# Reading a nanobody interface on a RusA family nuclease

The target is a RusA family crossover junction endodeoxyribonuclease from Burkholderiaceae, an enzyme family that cuts branched DNA junctions; the chain shown may be one domain of it.

Target sequence: MTLTAIRFVVPGQPVAKGRARARLSRTREGRDFIQQYTPADTRAYERSVAFEAKIAMERRTPITGALVLIVHAYFGIPASWPQWKQREARSGLVVPTGRPDWDNIGKICSDAMNKVVYRDDSAIVDACVRKRFSRDPRIEIEVRTLNPLRREEPELLDENMVSET

Starting nanobody, 116 residues: QVQLQESGGGLVQAGGSLRLSCVASGRTIEDDIVVWFRQAPGKERKFVAAIFEFYTRYAESVKGRFTISRDNAKNTVHLQMNSLKPEDTAVYYCHSFVFEEGEDYWGKGTQVTVSS

Here is the predicted structure of the unmutated complex.
């Protein structure tokens, strides 16, 4: 049975692919220094995406061929907003225009699915990332095979039966 | 050589409990996604439960009855199965998925039979 699409949900506030960060740290002698690090929440979120992707794949092998990625990122509605704005956020009239950026959300998702859903995210030829508000913060991910342009099947049009292999 | 060995299956009456174990040798599975599947006669293997770090996931049919857990000191993952039903009868398979490498390993399975 050929898998053509997979859909799954990653619960929780969406997190974007982070860059290495610096923090001020202190030696035992009390001297300050700059320490480089990868944000822990970025790494943990990437692993949660991989986990949900693996569950959704069940025992199937990675999908081959050209792929389409669709990501809906649902952010929590700030409780501090006035009620009319919270209602407009729920209905989609108000949408998230702040950080994290759409491309970094797409990147954390696509990186997490390498060797799980597909071998390499280079196979993604179409992608869409949508940012919305919701009472239920989450990311919804769909990966599906690209529906290729239809072409003639030369083997079916060949009257000589020797070429059917 | 990586091997997964399931144990703890057997025959039990409905309402009973069993505890399955999956012991790994040849690699540490602490950082793997470990999944229990089951296969009833004549059916496909179906997802039961999974664990990865602190994340757990259960099939809807087993939520509240089954608990997956990990003992990293023994390189072992457990599946505690309570309130067993005849429809839980199946061969239970341990599956370990190596996230960064994309490799997967399967155990040979252990039979669970729940009589009414």
């Amino acid at each position: 049975m050929t898998l053509t699409a997979i859909r799954f949900v990653v619960p929780g506030q969406p997190v974007a692919k982070g860059r290495a960060r610096a923090r001020l740290s202190r030696t035992r002698e009390g001297r300050d220094f700059i320490q480089q690090y990868t944000p822990a929440d970025t790494r943990a979120y990437e692993r949660s995406v991989a986990f949900e992707a693996k569950i959704a794949m069940e025992r199937r092998t990675p999908i081959t061929g050209a792929l389409v990625l669709i990501v809906h990122a649902y952010f929590g509605i700030p409780a501090s907003w006035p009620q009319w704005k919270q209602r407009e956020a729920r209905s989609g009239l108000v949408v998230p225009t702040g950080r994290p950026d759409w491309d970094n959300i797409g990147k954390i998702c696509s990186d997490a699915m390498n060797k799980v859903v597909y071998r390499d995210d280079s196979a993604i030829v179409d992608a869409c990332v949508r940012k919305r508000f919701s009472r239920d913060p989450r990311i919804e991910i769909e990966v599906r095979t690209l529906n290729p342009l239809r072409r003639e099947e030369p083997e079916l049009l060949d009257e000589n039966m020797v070429s059917e292999t | 050589q990586v091997q997964l060995q399931e144990s703890g299956g057997g025959l039990v009456q409905a309402g009973g409990s069993l505890r399955l174990s999956c012991v790994a040798s040849g690699r540490t599975i602490e950082d793997d996604i470990v999944v229990w599947f089951r296969q009833a006669p004549g059916k496909e293997r179906k997802f039961v439960a999974a664990i990865f770090e602190f994340y757990t996931r259960y099939a809807e049919s087993v939520k509240g009855r089954f608990t997956i857990s990990r003992d990293n000191a023994k390189n072992t993952v457990h599946l505690q199965m309570n309130s067993l039903k005849p429809e839980d009868t199946a061969v239970y398979y341990c599956h370990s998925f190596v996230f960064e490498e994309g490799e997967d390993y399967w155990g040979k399975g252990t039979q669970v039979t729940v009589s009414s």

Both chains are numbered sequentially, so the nanobody's numbers follow no antibody scheme. Everything below, structures and outcomes alike, is computed from a model's score of the interface, and nothing has been measured.

Where does the nanobody sit? It covers a helical stretch of the target, with A44, R47, S48, A50, F51, E52, K54 and I55, and reaches loop residues E58, R59, K115 and V116. The surface mixes oily patches with charges of both signs. The nanobody meets it with its three variable loops (CDR1, CDR2 and CDR3) and a few framework residues: F37, R45, F47 and W106.

## 1. Positions 57 and 102

What happens when CDR2 takes the mutation R57L and CDR3 takes G102R? The pair is predicted to be strongly deleterious, so the starting design stays the best design so far. Before the change, the binder's R57 lies against the target's F51 and forms a salt bridge with the target's E52, while G102 only grazes the target's K115. Afterwards the model finds no placement it trusts, so no new contacts can be read. A likely reason is that leucine cannot answer the negative charge of E52, though the added arginine near K115 may share the blame.

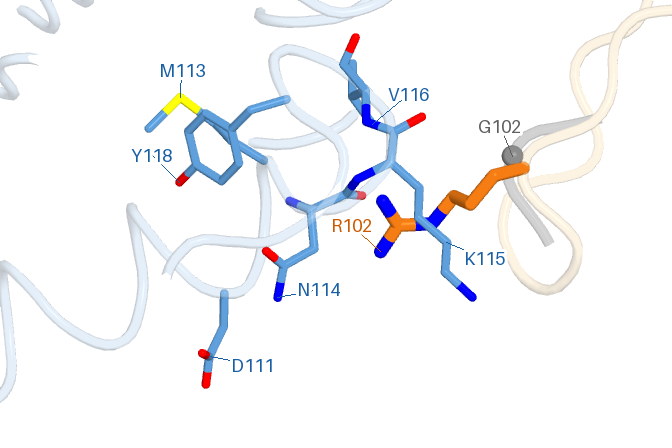
Close-up of the binder's G102R near the target's K115 and V116, laid onto the earlier pose, with the old side chain gray, the new one orange and the target's residues blue. Dashes in these pictures mark polar contacts in a single prediction; the text follows the consensus of the predictions, so the two can differ.

## 2. Positions 55 and 97

Can one aromatic ring stand in for another? This candidate carries Y55H in CDR2 and F97W in CDR3, and it is predicted to be deleterious, so it is set aside. The binder's Y55 starts with a hydrogen bond to the backbone of the target's A44 and contacts with the target's S48 and F51. H55 keeps only F51. W97, by contrast, still touches the target's K54 and V116, as F97 does. The visible loss is at position 55, but the mutations come together, so their effects cannot be separated.

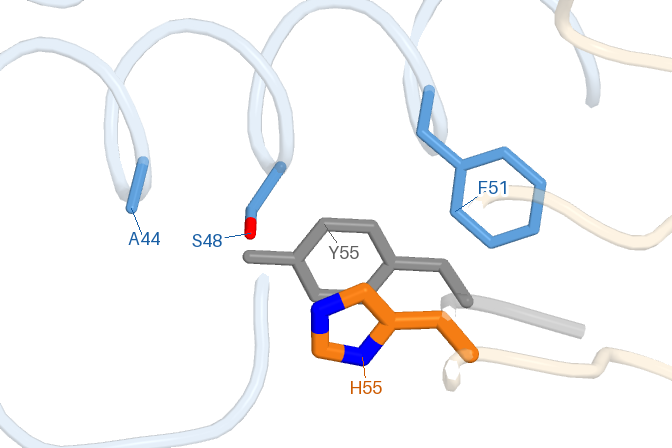
Close-up of the binder's Y55H beside the target's A44, S48 and F51.

## 3. Positions 52 and 104

Does CDR2 need a ring at position 52? Consider F52L together with D104N in CDR3. A large benefit is predicted, and this candidate becomes the best design so far. L52 rests on the target's R47 and F51, just as F52 does, so an oily side chain without a ring serves there. D104 has no steady partner, whereas N104 hydrogen-bonds to the target's K54. Elsewhere, the backbone of the binder's D31 gains a hydrogen bond to the target's R47. These gains fit the result, but which mutation matters more is unknown.

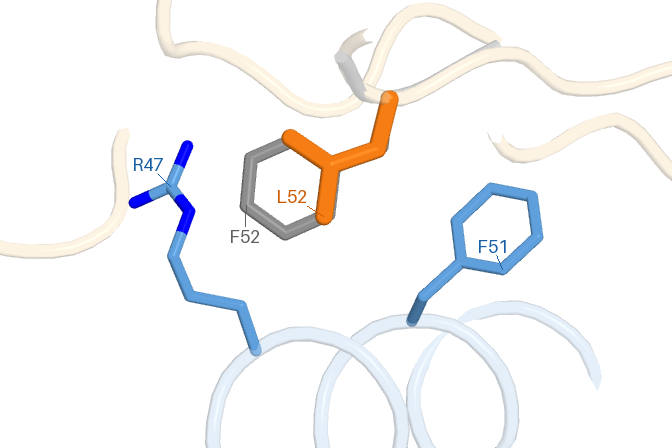
Close-up of the binder's F52L beside the target's R47 and F51.

## 4. Positions 57 and 101

If position 57 keeps its positive charge but changes its shape, what follows? The mutations are R57K in CDR2 and E101T in CDR3. Together they are predicted to be beneficial, and the design carrying them is taken forward. K57 does everything R57 does: it touches the target's F51, E52 and I55 and keeps the salt bridge with E52. At position 101, both glutamate and threonine make only slight contact with the target's K115. The contacts therefore show why little is lost, but not why the score improves.

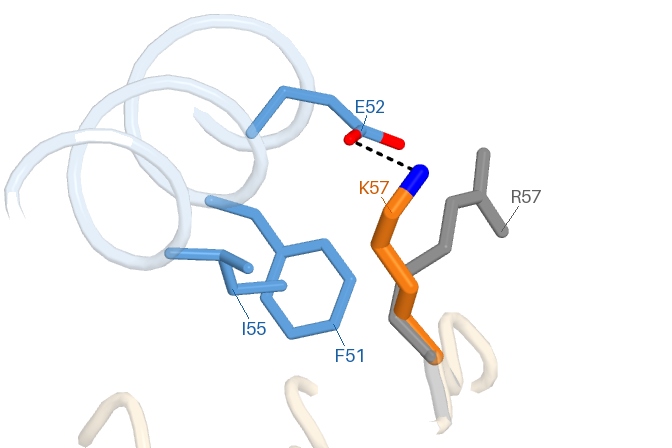
Close-up of the binder's R57K beside the target's F51, E52 and I55, with the old binder laid onto the new pose.

## 5. Positions 51 and 97

What if CDR3 offers a charge where it now offers a ring? The candidate pairs F97R with I51T in CDR2. It is predicted to be strongly deleterious and goes no further. F97 packs against the target's K54 and V116, while I51 has only a slight contact with the target's F51. With both mutations in place, the model no longer settles on a reliable pose. Arginine probably sits poorly beside K54, since both are positively charged, though I51T cannot be ruled out as a contributor.

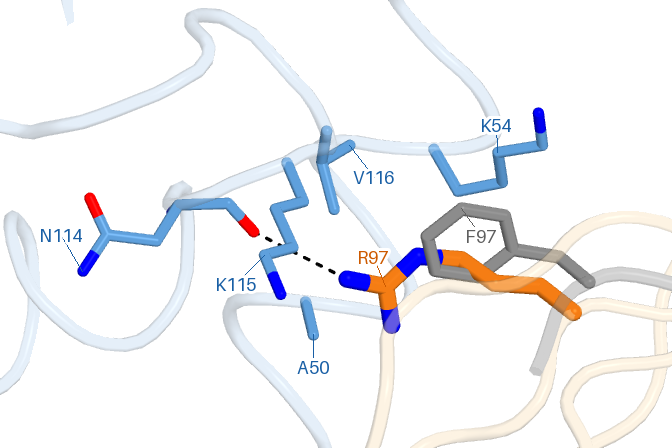
Close-up of the binder's F97R near the target's A50, K54, N114, K115 and V116.

## 6. Positions 31 and 50

How much room is there around the small A50 of the binder's CDR2? Here it becomes asparagine, A50N, alongside D31S in CDR1. The prediction is strongly deleterious, and the best design so far is unchanged. The binder's A50 nestles against the target's F51 and I55, and the backbone of D31 hydrogen-bonds to the target's R47. No dependable pose remains after the change. Asparagine is larger than alanine, and its bulk may not fit, but D31S changes at the same time.

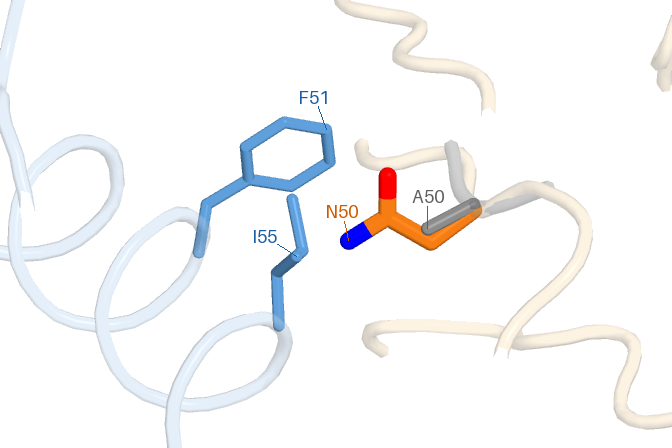
Close-up of the binder's A50N beside the target's F51 and I55.

## 7. Positions 57 and 97

Could a large ring replace the lysine at position 57? The mutations are K57W in CDR2 and F97Y in CDR3. Modelled together, they are strongly deleterious, and the design before them is kept. K57 brings contacts with the target's F51, E52 and I55 plus the salt bridge with E52; F97 brings its packing on the target's K54 and V116. The new model gives no trustworthy pose to compare. Tryptophan has no charge to offer E52, which may explain part of the drop, while the share due to F97Y stays open.

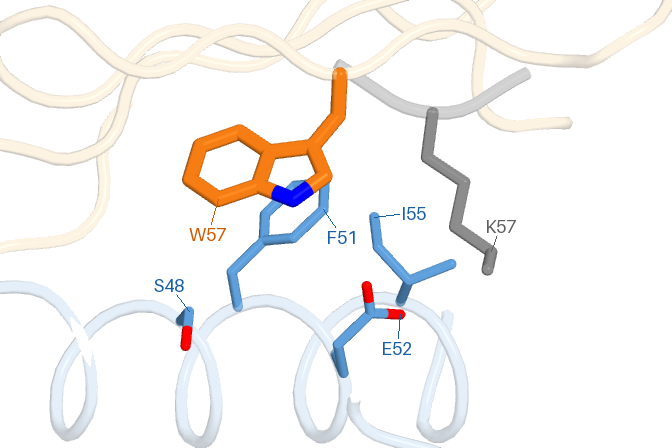
Close-up of the binder's K57W near the target's S48, F51, E52 and I55.

## 8. Positions 31 and 56

Would more oily surface at the edges of CDR1 and CDR2 help? This candidate has D31I and T56L. It is predicted to be deleterious, so neither mutation is retained. T56 and L56 both make only slight contact with the target's F51. I31 has no steady contact, whereas the backbone of D31 hydrogen-bonds to the target's R47. The whole pose also shifts: the binder's F97 gains the target's K115, but F37 loses the target's R59 and H95 loses its hydrogen bond to the target's K54. With so much moving, the drop cannot be pinned on one residue.

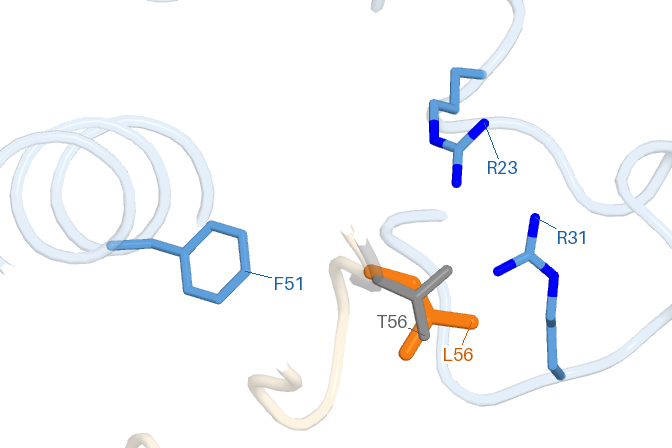
Close-up of the binder's T56L near the target's R23, R31 and F51, with the old binder laid onto the new pose.

## 9. Positions 33 and 50

What do larger side chains do in the middle of the site? Take I33Y in CDR1 and A50V in CDR2. The outcome is predicted to be strongly deleterious, and the earlier design stands. I33 packs on the target's F51 and K54, and the binder's A50 on the target's F51 and I55. Once both are enlarged, no pose earns the model's confidence. Crowding is a reasonable inference, since both new side chains are bigger, but either could be responsible.

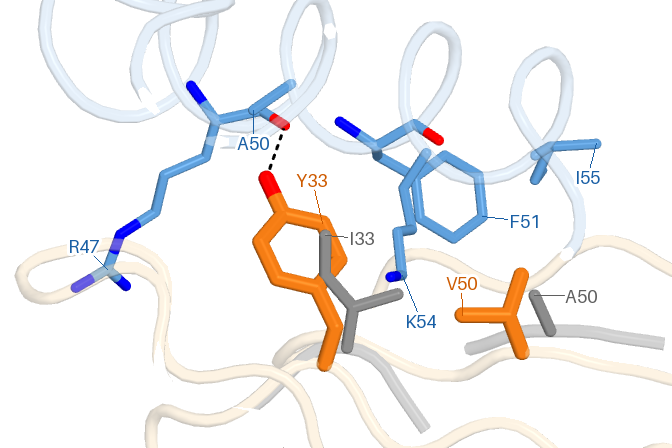
Close-up of the binder's I33Y and A50V near the target's R47, A50, F51, K54 and I55.

## 10. Positions 53 and 99

Can two side chains facing the target's R47 be trimmed? E53D shortens an acid in CDR2, and F99L swaps a ring for a smaller oily group in CDR3. The pair is predicted to be beneficial and is carried forward. D53 keeps the salt bridge that E53 makes with R47, though not its packing. L99 still touches R47 but gives up the target's A50, and the binder's N104 loses its hydrogen bond to the target's K54. On contacts alone this looks like a small loss, so they do not explain the gain.

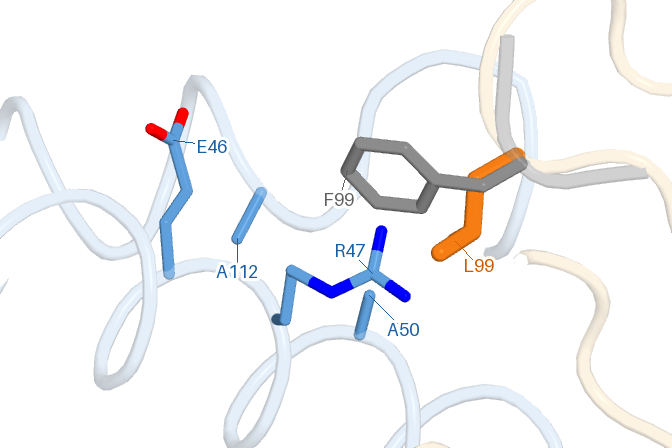
Close-up of the binder's F99L near the target's E46, R47, A50 and A112.

## 11. Positions 33 and 53

Does the acid at position 53 need its charge? The test is D53N in CDR2, joined by I33T in CDR1. Predicted to be strongly deleterious, the candidate is dropped. N53 only grazes the target's R47, where D53 forms a salt bridge, and the binder's D31 loses its own salt bridge with R47. T33 keeps the target's F51 but not K54. L99 gains the target's A50 and N104 regains its bond to K54, yet the score still falls. Losing negative charge opposite R47 is a plausible cause, with the smaller T33 as another.

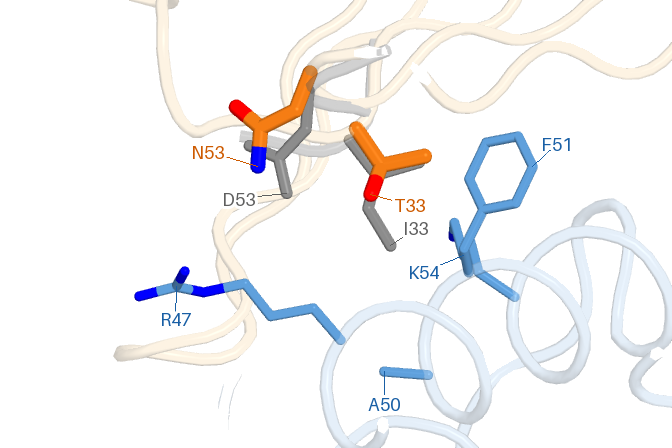
Close-up of the binder's I33T and D53N near the target's R47, A50, F51 and K54.

## 12. Positions 55 and 104

Is the ring of Y55 essential? Y55L in CDR2 is tried with N104D in CDR3. This time the mutations are predicted to be neutral, and the best design so far stays in place. L55 covers the target's S48 and F51 as Y55 does in this design. N104 has only a slight contact with the target's K54, and D104 has none that is steady. With the main contacts intact, little change is what one would expect.

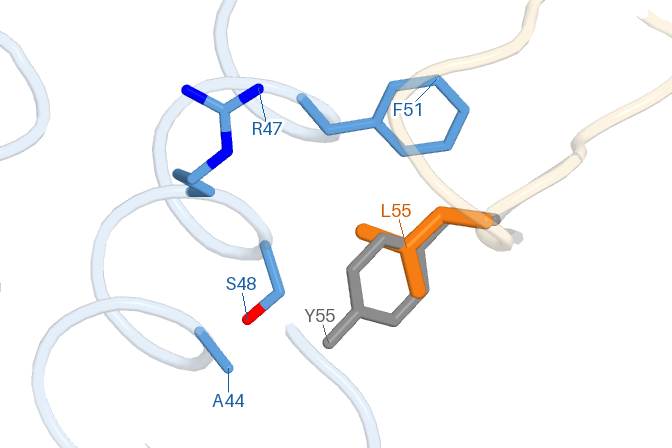
Close-up of the binder's Y55L near the target's A44, R47, S48 and F51.

## 13. Positions 33 and 102

What if position 33 in CDR1 carries an acid? I33D comes with G102N in CDR3. A strongly deleterious effect is predicted, and the candidate is rejected. I33 packs on the target's F51 and K54, while G102 barely meets the target's K115. The changed design yields no pose worth reading. A charged group is likely a poor match for the oily F51, even with K54 nearby, but G102N may also contribute.

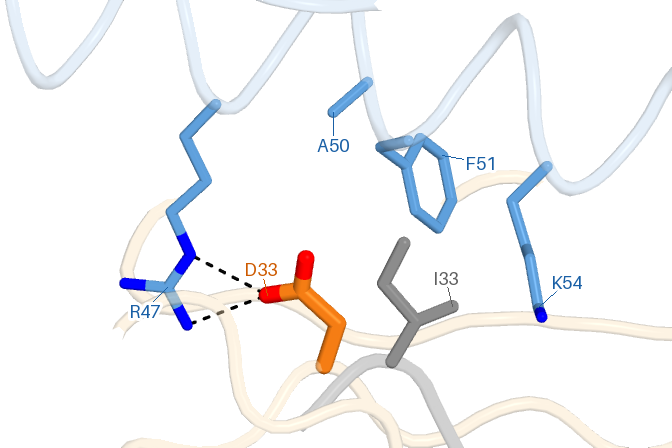
Close-up of the binder's I33D near the target's R47, A50, F51 and K54.

## 14. Positions 52 and 53

Can CDR2 turn oily at two neighbouring positions? With L52I and D53I, the design is predicted to be deleterious, and it is not adopted. I52 keeps L52's contacts with the target's R47 and F51. I53 has no steady contact, so the salt bridge from D53 to R47 is gone. The binder's D31 also loses both its links to R47, and Y55 loses the target's S48; N104's regained bond to K54 does not make up for it. The simplest inference is that R47 misses its negative partners.

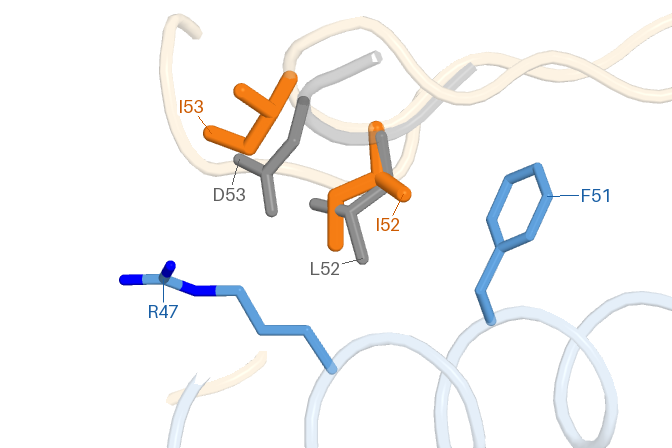
Close-up of the binder's L52I and D53I beside the target's R47 and F51.

## 15. Positions 53 and 57

What if the acid grows longer again while position 57 loses its charge? The mutations are D53E and K57L, both in CDR2. They are predicted to be deleterious in combination, and the previous design is kept. E53 holds the salt bridge with the target's R47 and adds packing on it. L57 keeps the target's F51 and I55 but loses all contact with E52, including the salt bridge. The contacts point towards the missing charge at 57, without proving that E53 is harmless.

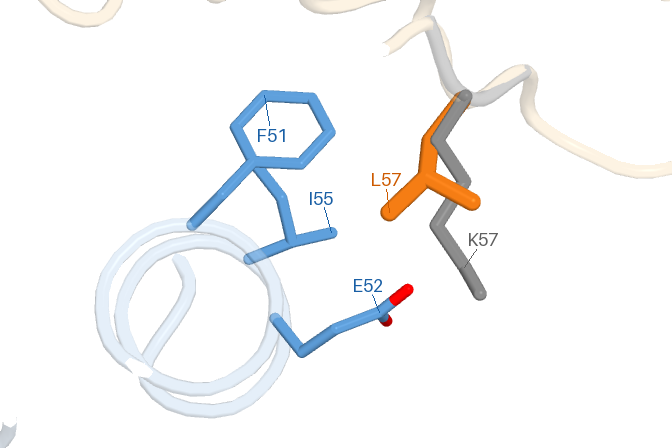
Close-up of the binder's K57L beside the target's F51, E52 and I55.

## 16. Positions 33 and 97

Do extra contacts guarantee a better score? I33F in CDR1 adds the target's I55 to F51 and K54. F97K in CDR3 keeps the target's K54 and V116 and adds a hydrogen bond to the backbone of K115. Even so, the pair is predicted to be strongly deleterious and is left out. The binder's D53 gains packing on the target's R47, but D31 loses its salt bridge with R47 and H95 its hydrogen bond to K54. One likely cost is the lysine's positive charge beside K54 and K115.

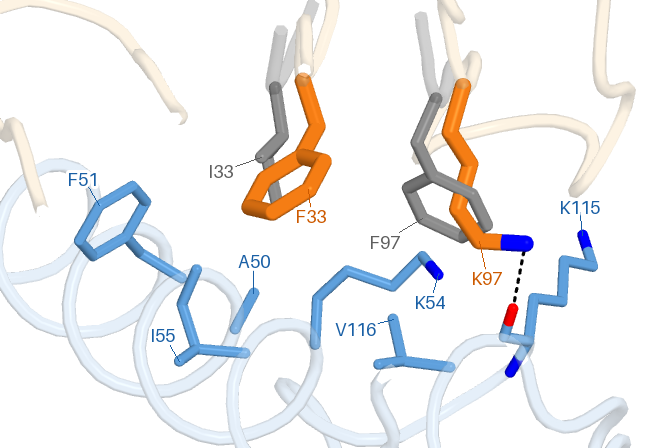
Close-up of the binder's I33F and F97K near the target's A50, F51, K54, I55, K115 and V116.

## The design that remains

The overall best is the candidate with E53D and F99L, built on the two earlier gains. It differs from the start by F52L, E53D, R57K, F99L, E101T and D104N, is predicted to be far better, and has a confidently modelled interface.

Final nanobody sequence: QVQLQESGGGLVQAGGSLRLSCVASGRTIEDDIVVWFRQAPGKERKFVAAILDFYTKYAESVKGRFTISRDNAKNTVHLQMNSLKPEDTAVYYCHSFVLETGENYWGKGTQVTVSS

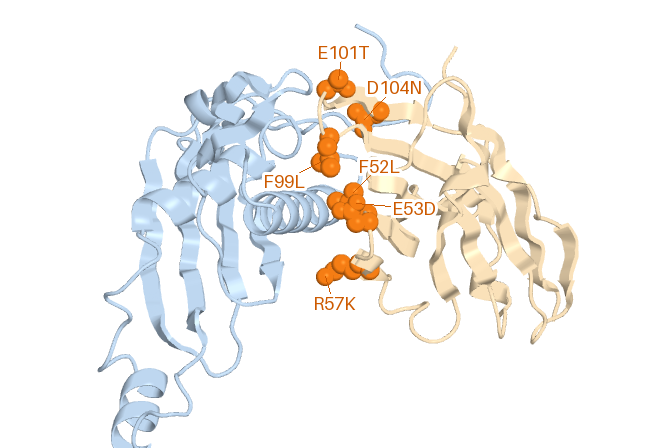
The whole final complex, with the target pale blue, the binder pale orange and the side chains that differ from the start shown as orange spheres.

## What this target wants from a binder

What do the predictions favor? At position 57, a positive side chain facing the target's E52: arginine and lysine both serve, while every candidate with leucine or tryptophan there falls. At position 53, an acid facing the target's R47: asparagine and isoleucine lose the salt bridge in candidates that score worse. Aspartate is in the best design, but its edge over glutamate is never isolated.

Around the target's F51, the predictions favor a snug, oily fit. The binder's I33 and A50 are best left alone, since every replacement tried belongs to a much worse candidate. Leucine suits position 52, and position 55 seems to accept tyrosine or leucine. In CDR3, F97 is the safest choice against K54 and V116; arginine and lysine there add positive charge where the target already has it, and tryptophan and tyrosine also appear only in worse candidates. Leucine at 99 belongs to the best design, and G102 is better not replaced by arginine or asparagine.

Avoid, then, bulk at the binder's A50, lost charge at 53 or 57, and new positive charge at 97. Hold these lessons with some doubt: mutations always come in pairs, and contact lists alone do not explain every result.